Q: The target is integrase from Pseudomonas: MDVVKTLKPGKNGTKRLVEIYGDDLVAVRYRLDSKRQLSYTTVELIIERKPAPDKGINRTAQRIYQNRQTVGLRILRHETDLQRLVKSHGAKWQPARQVWLMRRGDAIKLGLSERIIEP

The starting nanobody, numbered sequentially, is: QVQLQESGGGLVQAGGSLRLSCAASGTDISDYLLGWYRQAPGKEREFVAAIDTRGYTNYADSVKGRFTISRDNAKNTVYLQMNSLKPEDTAVYYCAVFNLYSGGSYEFEYWGQGTQVTVSS

The two are predicted to dock like this:
């Protein structure tokens, strides 16, 4: 299923879902499944809250947190195949910094770790 | 239960070719990103190649033009064609099946046990 749109809680179109799920709602995503000719609305929910480990965030939670953060990718103008690849996975062009924005974890899985530019 | 089984590794002379296969069971790979990684003794595991659900690919600079990743969703299998092999390609090669975070809220990540590729000079 391809994600065609992601909305944060509070954006237009999320009010009913915020009323249903409250503070547990992390994101609303619209998806298309072309094989089945269906569209879906899906939600990402917090299903459990636990105290953070004493003295800070454990390494697993830190890795998950960092992998979900948006990073800039250095992709040159002539690297059109890489531009198509990242664009097809939801990367957005940021003209001010001349980078493609993508989640860190996705960039790593696509083999783009060496192109990551920290803010 | 998801299982990934690599095959096709072995000993080959420099300049030669090998084709690695990774057969999946317990999941349908057609919905997932597929990748190959490698690890030489005493080194960190490194990215080799990836192919997405639509067939778009990326390669490590060290293998571009020599290696080709492909997928056969009907056989539930991912391949790595390795040509013009060099001694520095010697490593254990792992296949992997992932989803991307942008594609869902649940992370799906499975790895094969690896297959040894040894390239002699």
């Amino acid at each position: 299923m391809d994600v065609v749109k992601t909305l944060k809680p509070g954006k237009n179109g999320t009010k009913r879902l915020v009323e249903i799920y409250g503070d547990d709602l992390v994101a609303v995503r619209y998806r298309l499944d072309s094989k089945r000719q269906l569209s879906y609305t899906t939600v990402e929910l917090i299903i459990e809250r636990k105290p953070a480990p004493d003295k800070g965030i454990n390494r697993t939670a830190q890795r998950i947190y960092q992998n979900r953060q948006t990073v800039g990718l250095r992709i040159l103008r002539h690297e059109t195949d890489l531009q198509r690849l990242v664009k097809s996975h939801g990367a957005k062009w940021q003209p001010a910094r001349q980078v493609w924005l993508m989640r860190r974890g996705d960039a790593i899985k696509l083999g783009l770790s060496e192109r990551i530019i920290e803010p | 239960q998801v299982q990934l089984q690599e095959s096709g590794g072995g000993l080959v002379q420099a300049g030669g070719s090998l084709r690695l296969s990774c057969a999946a069971s317990g999941t349908d790979i057609s919905d997932y990103l597929l990748g190959w990684y490698r690890q030489a003794p005493g080194k960190e595991r490194e990215f080799v190649a990836a192919i997405d659900t639509r067939g778009y690919t990326n390669y490590a600079d060290s293998v571009k033009g020599r290696f080709t990743i492909s997928r056969d969703n009907a056989k539930n299998t991912v391949y790595l064609q390795m040509n013009s092999l060099k001694p520095e390609d010697t490593a254990v090669y792992y296949c992997a099946v992932f989803n991307l975070y942008s594609g869902g809220s649940y992370e799906f990540e499975y790895w094969g046990q690896g297959t040894q590729v040894t390239v002699s000079s």

A: All structures and effects on binding here are computed, not measured.

Q: Is N58->D/Y101->F, in the binder's CDR2 and CDR3, likely to harm binding?

A: Yes, likely very harmful. In the parent, N58 rests against target L82 and hydrogen-bonds to the backbone of L110 and G111, while binder Y101 lies against target R68 and R103. The candidate has no reliable pose, and neither change can be blamed alone.

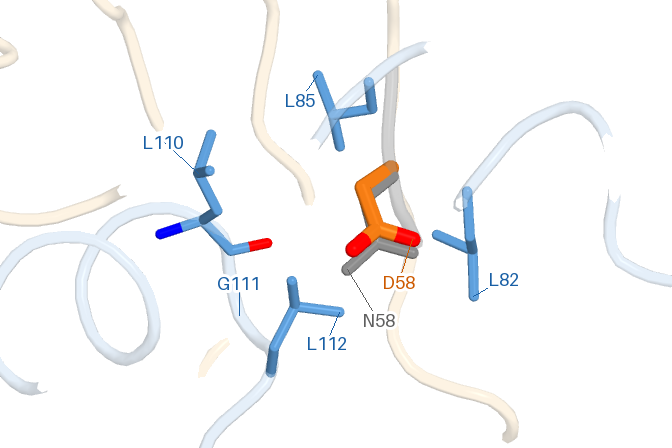
N58->D overlaid on the parent's pose, with the old side chain gray, the new orange, and target L82, L110 and G111 blue. These views use one predicted model apiece and draw its polar contacts as dashes; only those that persist from model to model count as bonds in the text.

Q: Does N58->Y/Y101->F lose affinity?

A: Yes, predicted affinity drops sharply, again without a dependable pose. Tyrosine may be too bulky to replace asparagine's backbone bonds, but the shared Y101->F clouds that reading.

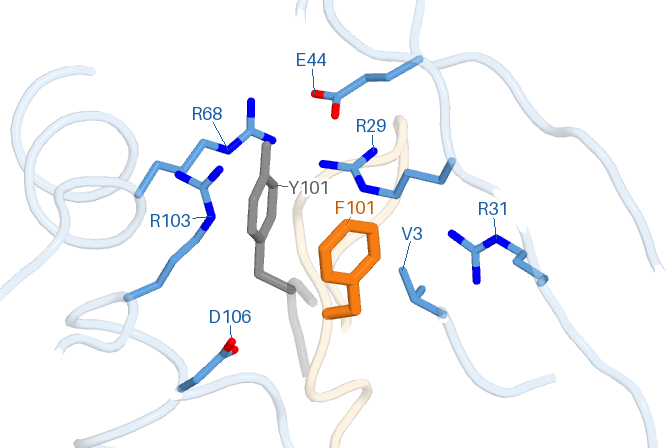
Y101->F overlaid on the parent's pose near target R68, R103 and D106.

Q: Tell me if Y101->A/Y106->G, both in CDR3, compromises binding.

A: It doesn't; predicted binding strengthens, and this becomes the parent. A101 gives up target R68 but still touches R103 and bonds through its backbone to D106, so the ring seems dispensable. Binder position 106 has no stable contact before or after. Elsewhere, binder E109 gains a salt bridge to target K109. Either change could be responsible.

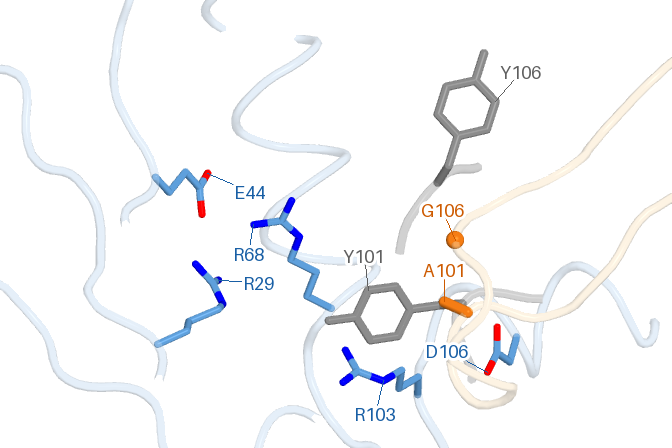
Y101->A/Y106->G with target R68, R103 and D106.

Q: Is F98->E/A101->E, in CDR3, likely to be harmful?

A: Yes, likely severely so, with no trustworthy pose. F98 normally lies against target K109. Glutamate might pair with lysine, but it sacrifices a nonpolar surface, and E101 would bring negative charge near target D106.

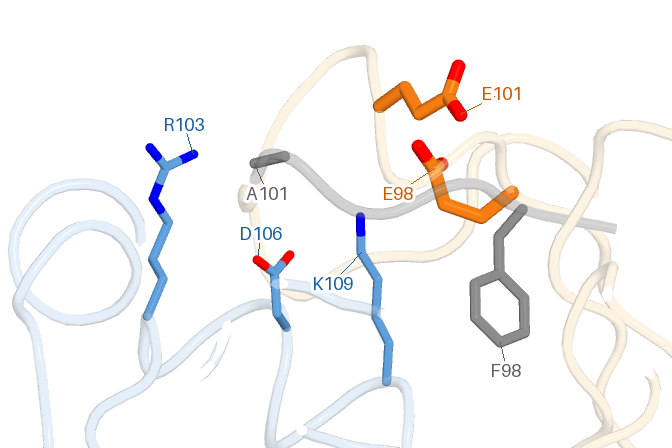
F98->E/A101->E with target R103, D106 and K109.

Q: Does the CDR3 variant L100->V lose affinity?

A: Yes, the predicted loss is large. Leucine reaches target H89, D106, K109 and L110, whereas the shorter valine keeps only H89 and D106. Binder E109 also loses its salt bridge. Reach appears to matter here.

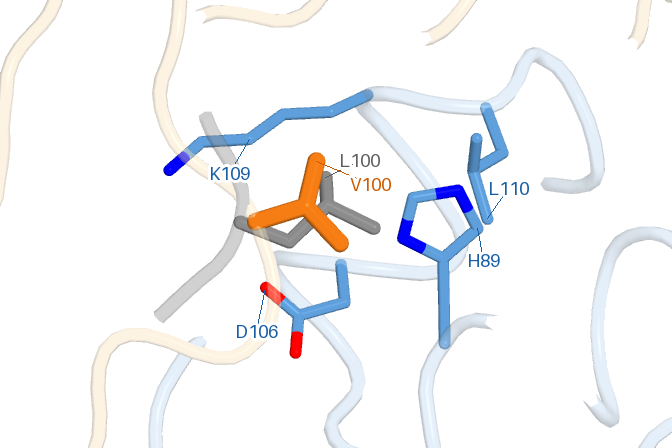
L100->V among target H89, D106, K109 and L110.

Q: Tell me if Y56->D/N99->R, in CDR2 and CDR3, compromises binding.

A: No, modelled binding is about the same, and the parent stays. Position 56 trades packing against target R84 and L85 for a salt bridge to R84. Binder position 99 loses its backbone hydrogen bond to target K109, and arginine finds no lasting partner. Gain and loss may cancel.

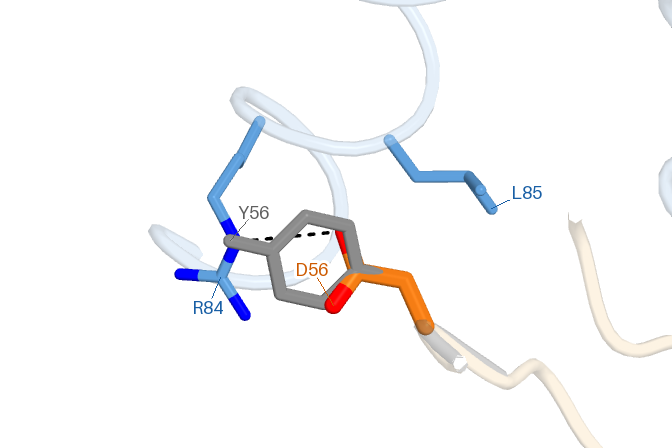
Y56->D near target R84 and L85, with the parent overlaid on the new pose.

Q: Is Y56->Q likely to be harmful?

A: No, likely beneficial, and it is carried forward. Glutamine leaves target R84 but stays against L85, hydrogen-bonding to that residue's backbone and to S88. A flexible, neutral amide seems to suit this helix better than a ring. Binder L33 also shifts from target H89 to K109 and L110.

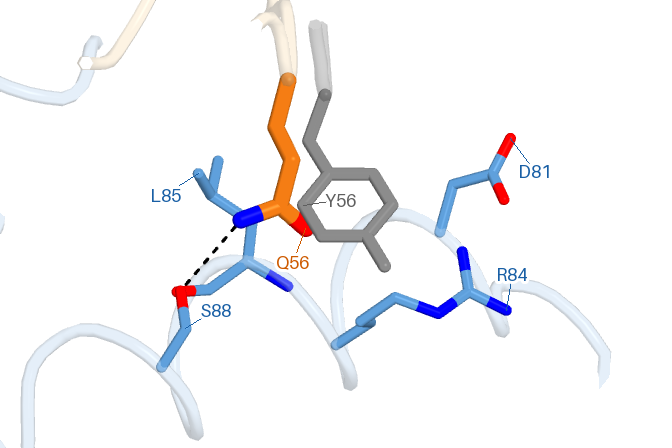
Y56->Q beside target R84, L85 and S88.

Q: Does F98->Y/S102->D, in CDR3, lose affinity?

A: No, predicted affinity is roughly preserved, though the changes aren't kept. Y98 stays against target K109 and adds a hydrogen bond to its backbone. D102 forfeits serine's hydrogen bonds to target H89 and D106 and sits near the latter's like charge, while binder E107 loses its salt bridge to target K109. The new bond may offset these costs.

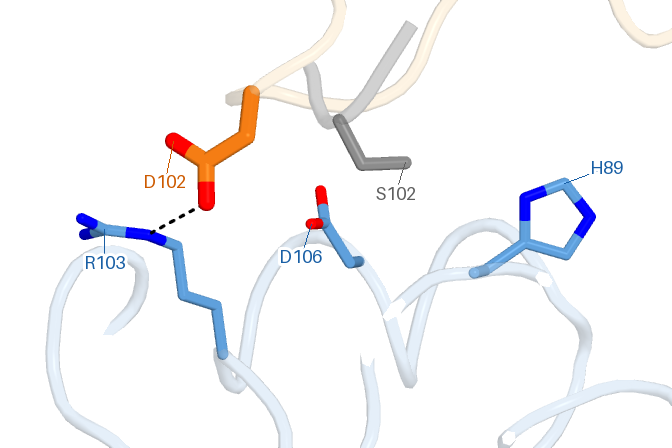
S102->D near target H89, R103 and D106.

Q: Tell me if E107->Y, in CDR3, compromises binding.

A: Yes, predicted binding is badly compromised. Glutamate pairs with target K109, despite the nearby acidic D106, while tyrosine makes no stable contact. Losing the charge plausibly hurts, but the previous candidate tolerates losing that bridge, so the contacts don't fully explain it.

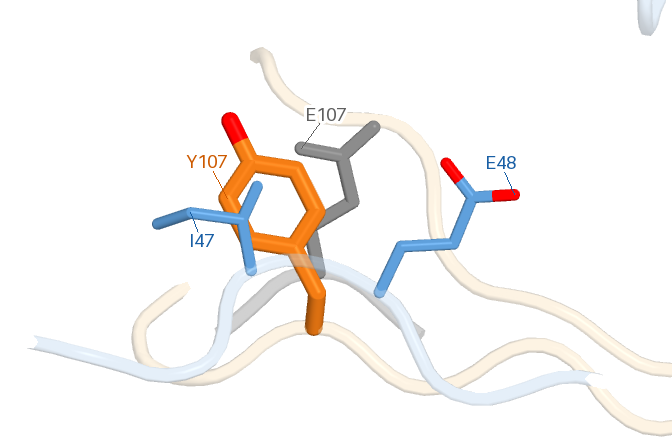
E107->Y with target I47 and E48, the parent overlaid on the new pose.

Q: Is L100->Y/G104->V, in CDR3, likely to be harmful?

A: Yes, likely very harmful. Y100 loses target K109 and L110, and neighbouring binder residues A101 and S102 lose backbone hydrogen bonds to target D106. Position 104 only grazes target V3 either way. That suggests the ring displaces the loop, though replacing a flexible glycine could contribute.

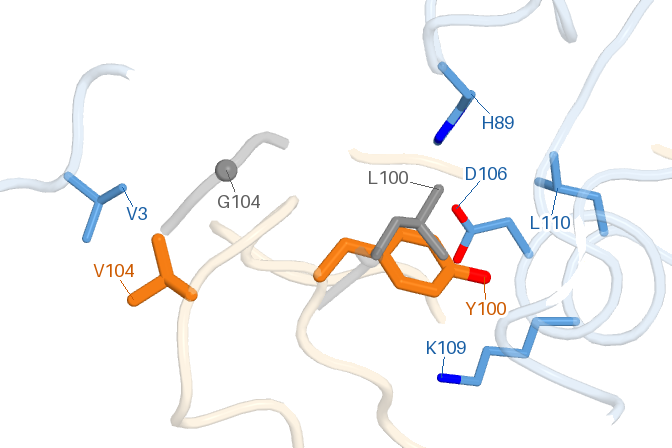
L100->Y/G104->V with target V3, H89, D106, K109 and L110.

Q: Does A101->V/E109->R, in CDR3, lose affinity?

A: Yes, a steep loss is predicted, and no reliable pose emerges. Branched valine might disturb A101's backbone bond to target D106. Binder E109 only brushes target K109 in this parent, but arginine there could repel it. The two effects can't be separated.

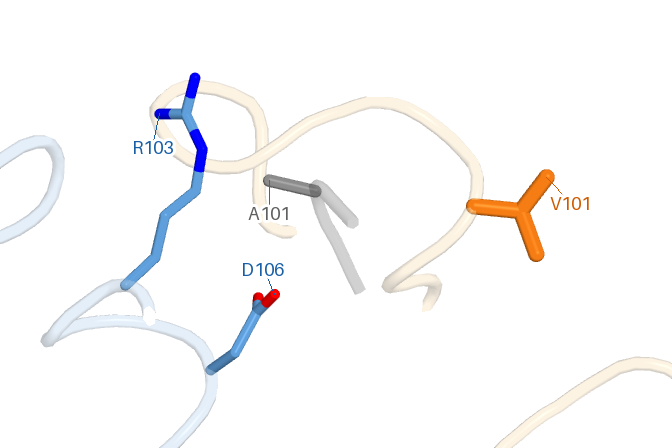
A101->V overlaid on the parent's pose near target R103 and D106.

Q: Tell me if L100->I compromises binding.

A: No, computed binding is essentially intact, and the parent keeps leucine. Isoleucine lets go of target K109 but holds H89, D106 and L110. Since valine and tyrosine both lose L110, that looks like the more important contact.

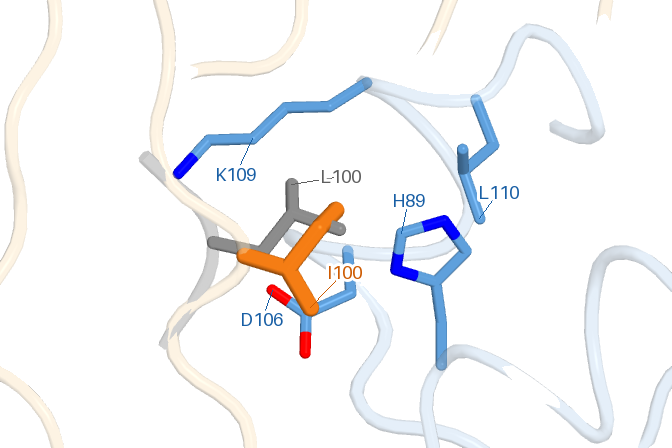
L100->I among target H89, D106, K109 and L110.

Q: Is L33->E/G103->P, in CDR1 and CDR3, likely to be harmful?

A: Yes, likely highly damaging, leaving the pose uncertain. L33 nestles against target K109 and L110, where glutamate could pay a price for burying its charge. G103 has no stable contact, but proline could distort its loop.

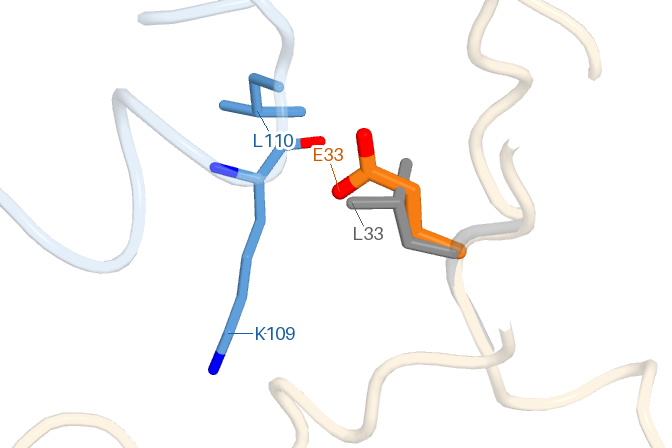
L33->E overlaid on the parent's pose beside target K109 and L110.

Q: Does N58->D alone lose affinity?

A: Yes, predicted affinity falls greatly, with no dependable pose, so this change is damaging even without Y101->F. Asparagine's amide can donate hydrogen bonds to backbone carbonyls and aspartate cannot, which probably matters at target L110 and G111.

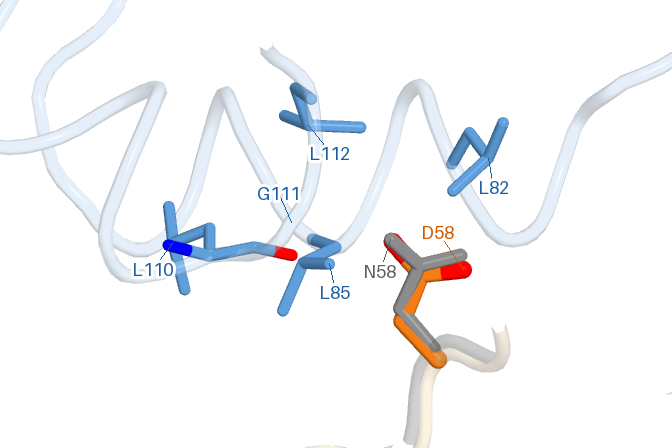
N58->D overlaid on the parent's pose near target L82, L110 and G111.

Q: Tell me if F98->L/G103->T, in CDR3, compromises binding.

A: It doesn't; predicted binding improves, and both changes enter the parent. Leucine rests against target K109 as phenylalanine does, and T103, like glycine, has no stable partner. Binder E107 gains a salt bridge to target R103, perhaps because the loop settles differently. Neither change can take sole credit.

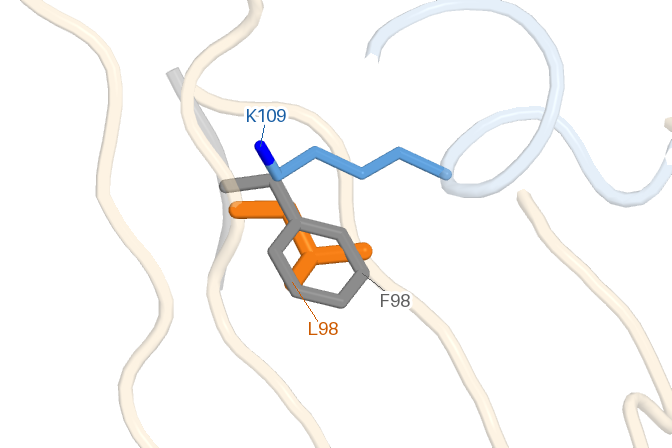
F98->L beside target K109.

Q: Is Q56->L/A101->I likely to be harmful?

A: Yes, likely very harmful. L56 touches target R84 and L85 but loses the hydrogen bond to S88. I101 adds packing against target R68 and D106, while binder E107 loses its bridge to target R103. Extra nonpolar contact apparently fails to repay the lost polar bonds.

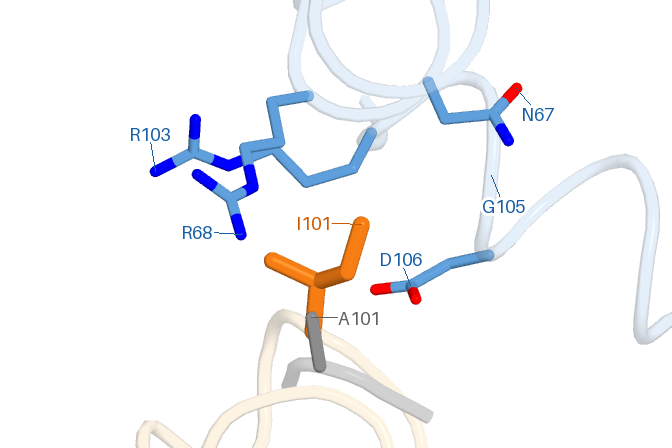
A101->I near target R68, R103 and D106.

Q: Which design comes out best overall?

A: The one carrying Y56->Q/F98->L/Y101->A/G103->T/Y106->G, predicted to bind far better than the start: QVQLQESGGGLVQAGGSLRLSCAASGTDISDYLLGWYRQAPGKEREFVAAIDTRGQTNYADSVKGRFTISRDNAKNTVYLQMNSLKPEDTAVYYCAVLNLASTGSGEFEYWGQGTQVTVSS

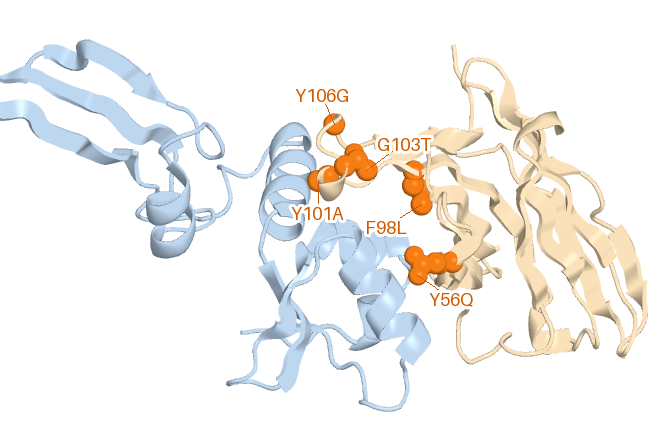
The final complex, with the target pale blue, the binder pale orange and the changed side chains as orange spheres.

Q: What does this target want from a binder?

A: The predictions favor nonpolar packing around target K109 and L110, supplied by binder L33, framework F47, L98 and a leucine or isoleucine at 100. Beside that patch they favor neutral amides: Q56 for target S88, and N58 for the backbone of target L110 and G111. In CDR3, A101 and S102 hydrogen-bond to target D106, and the acidic E107 pairs with target R103 and K109.

They argue against aspartate at binder position 58, valine at 100 and tyrosine at 107. Less certainly, because these come in paired changes, they disfavor tyrosine at 58 or 100, leucine at 56, glutamate at 33, 98 or 101, valine or isoleucine at 101, proline at 103 and arginine at 109.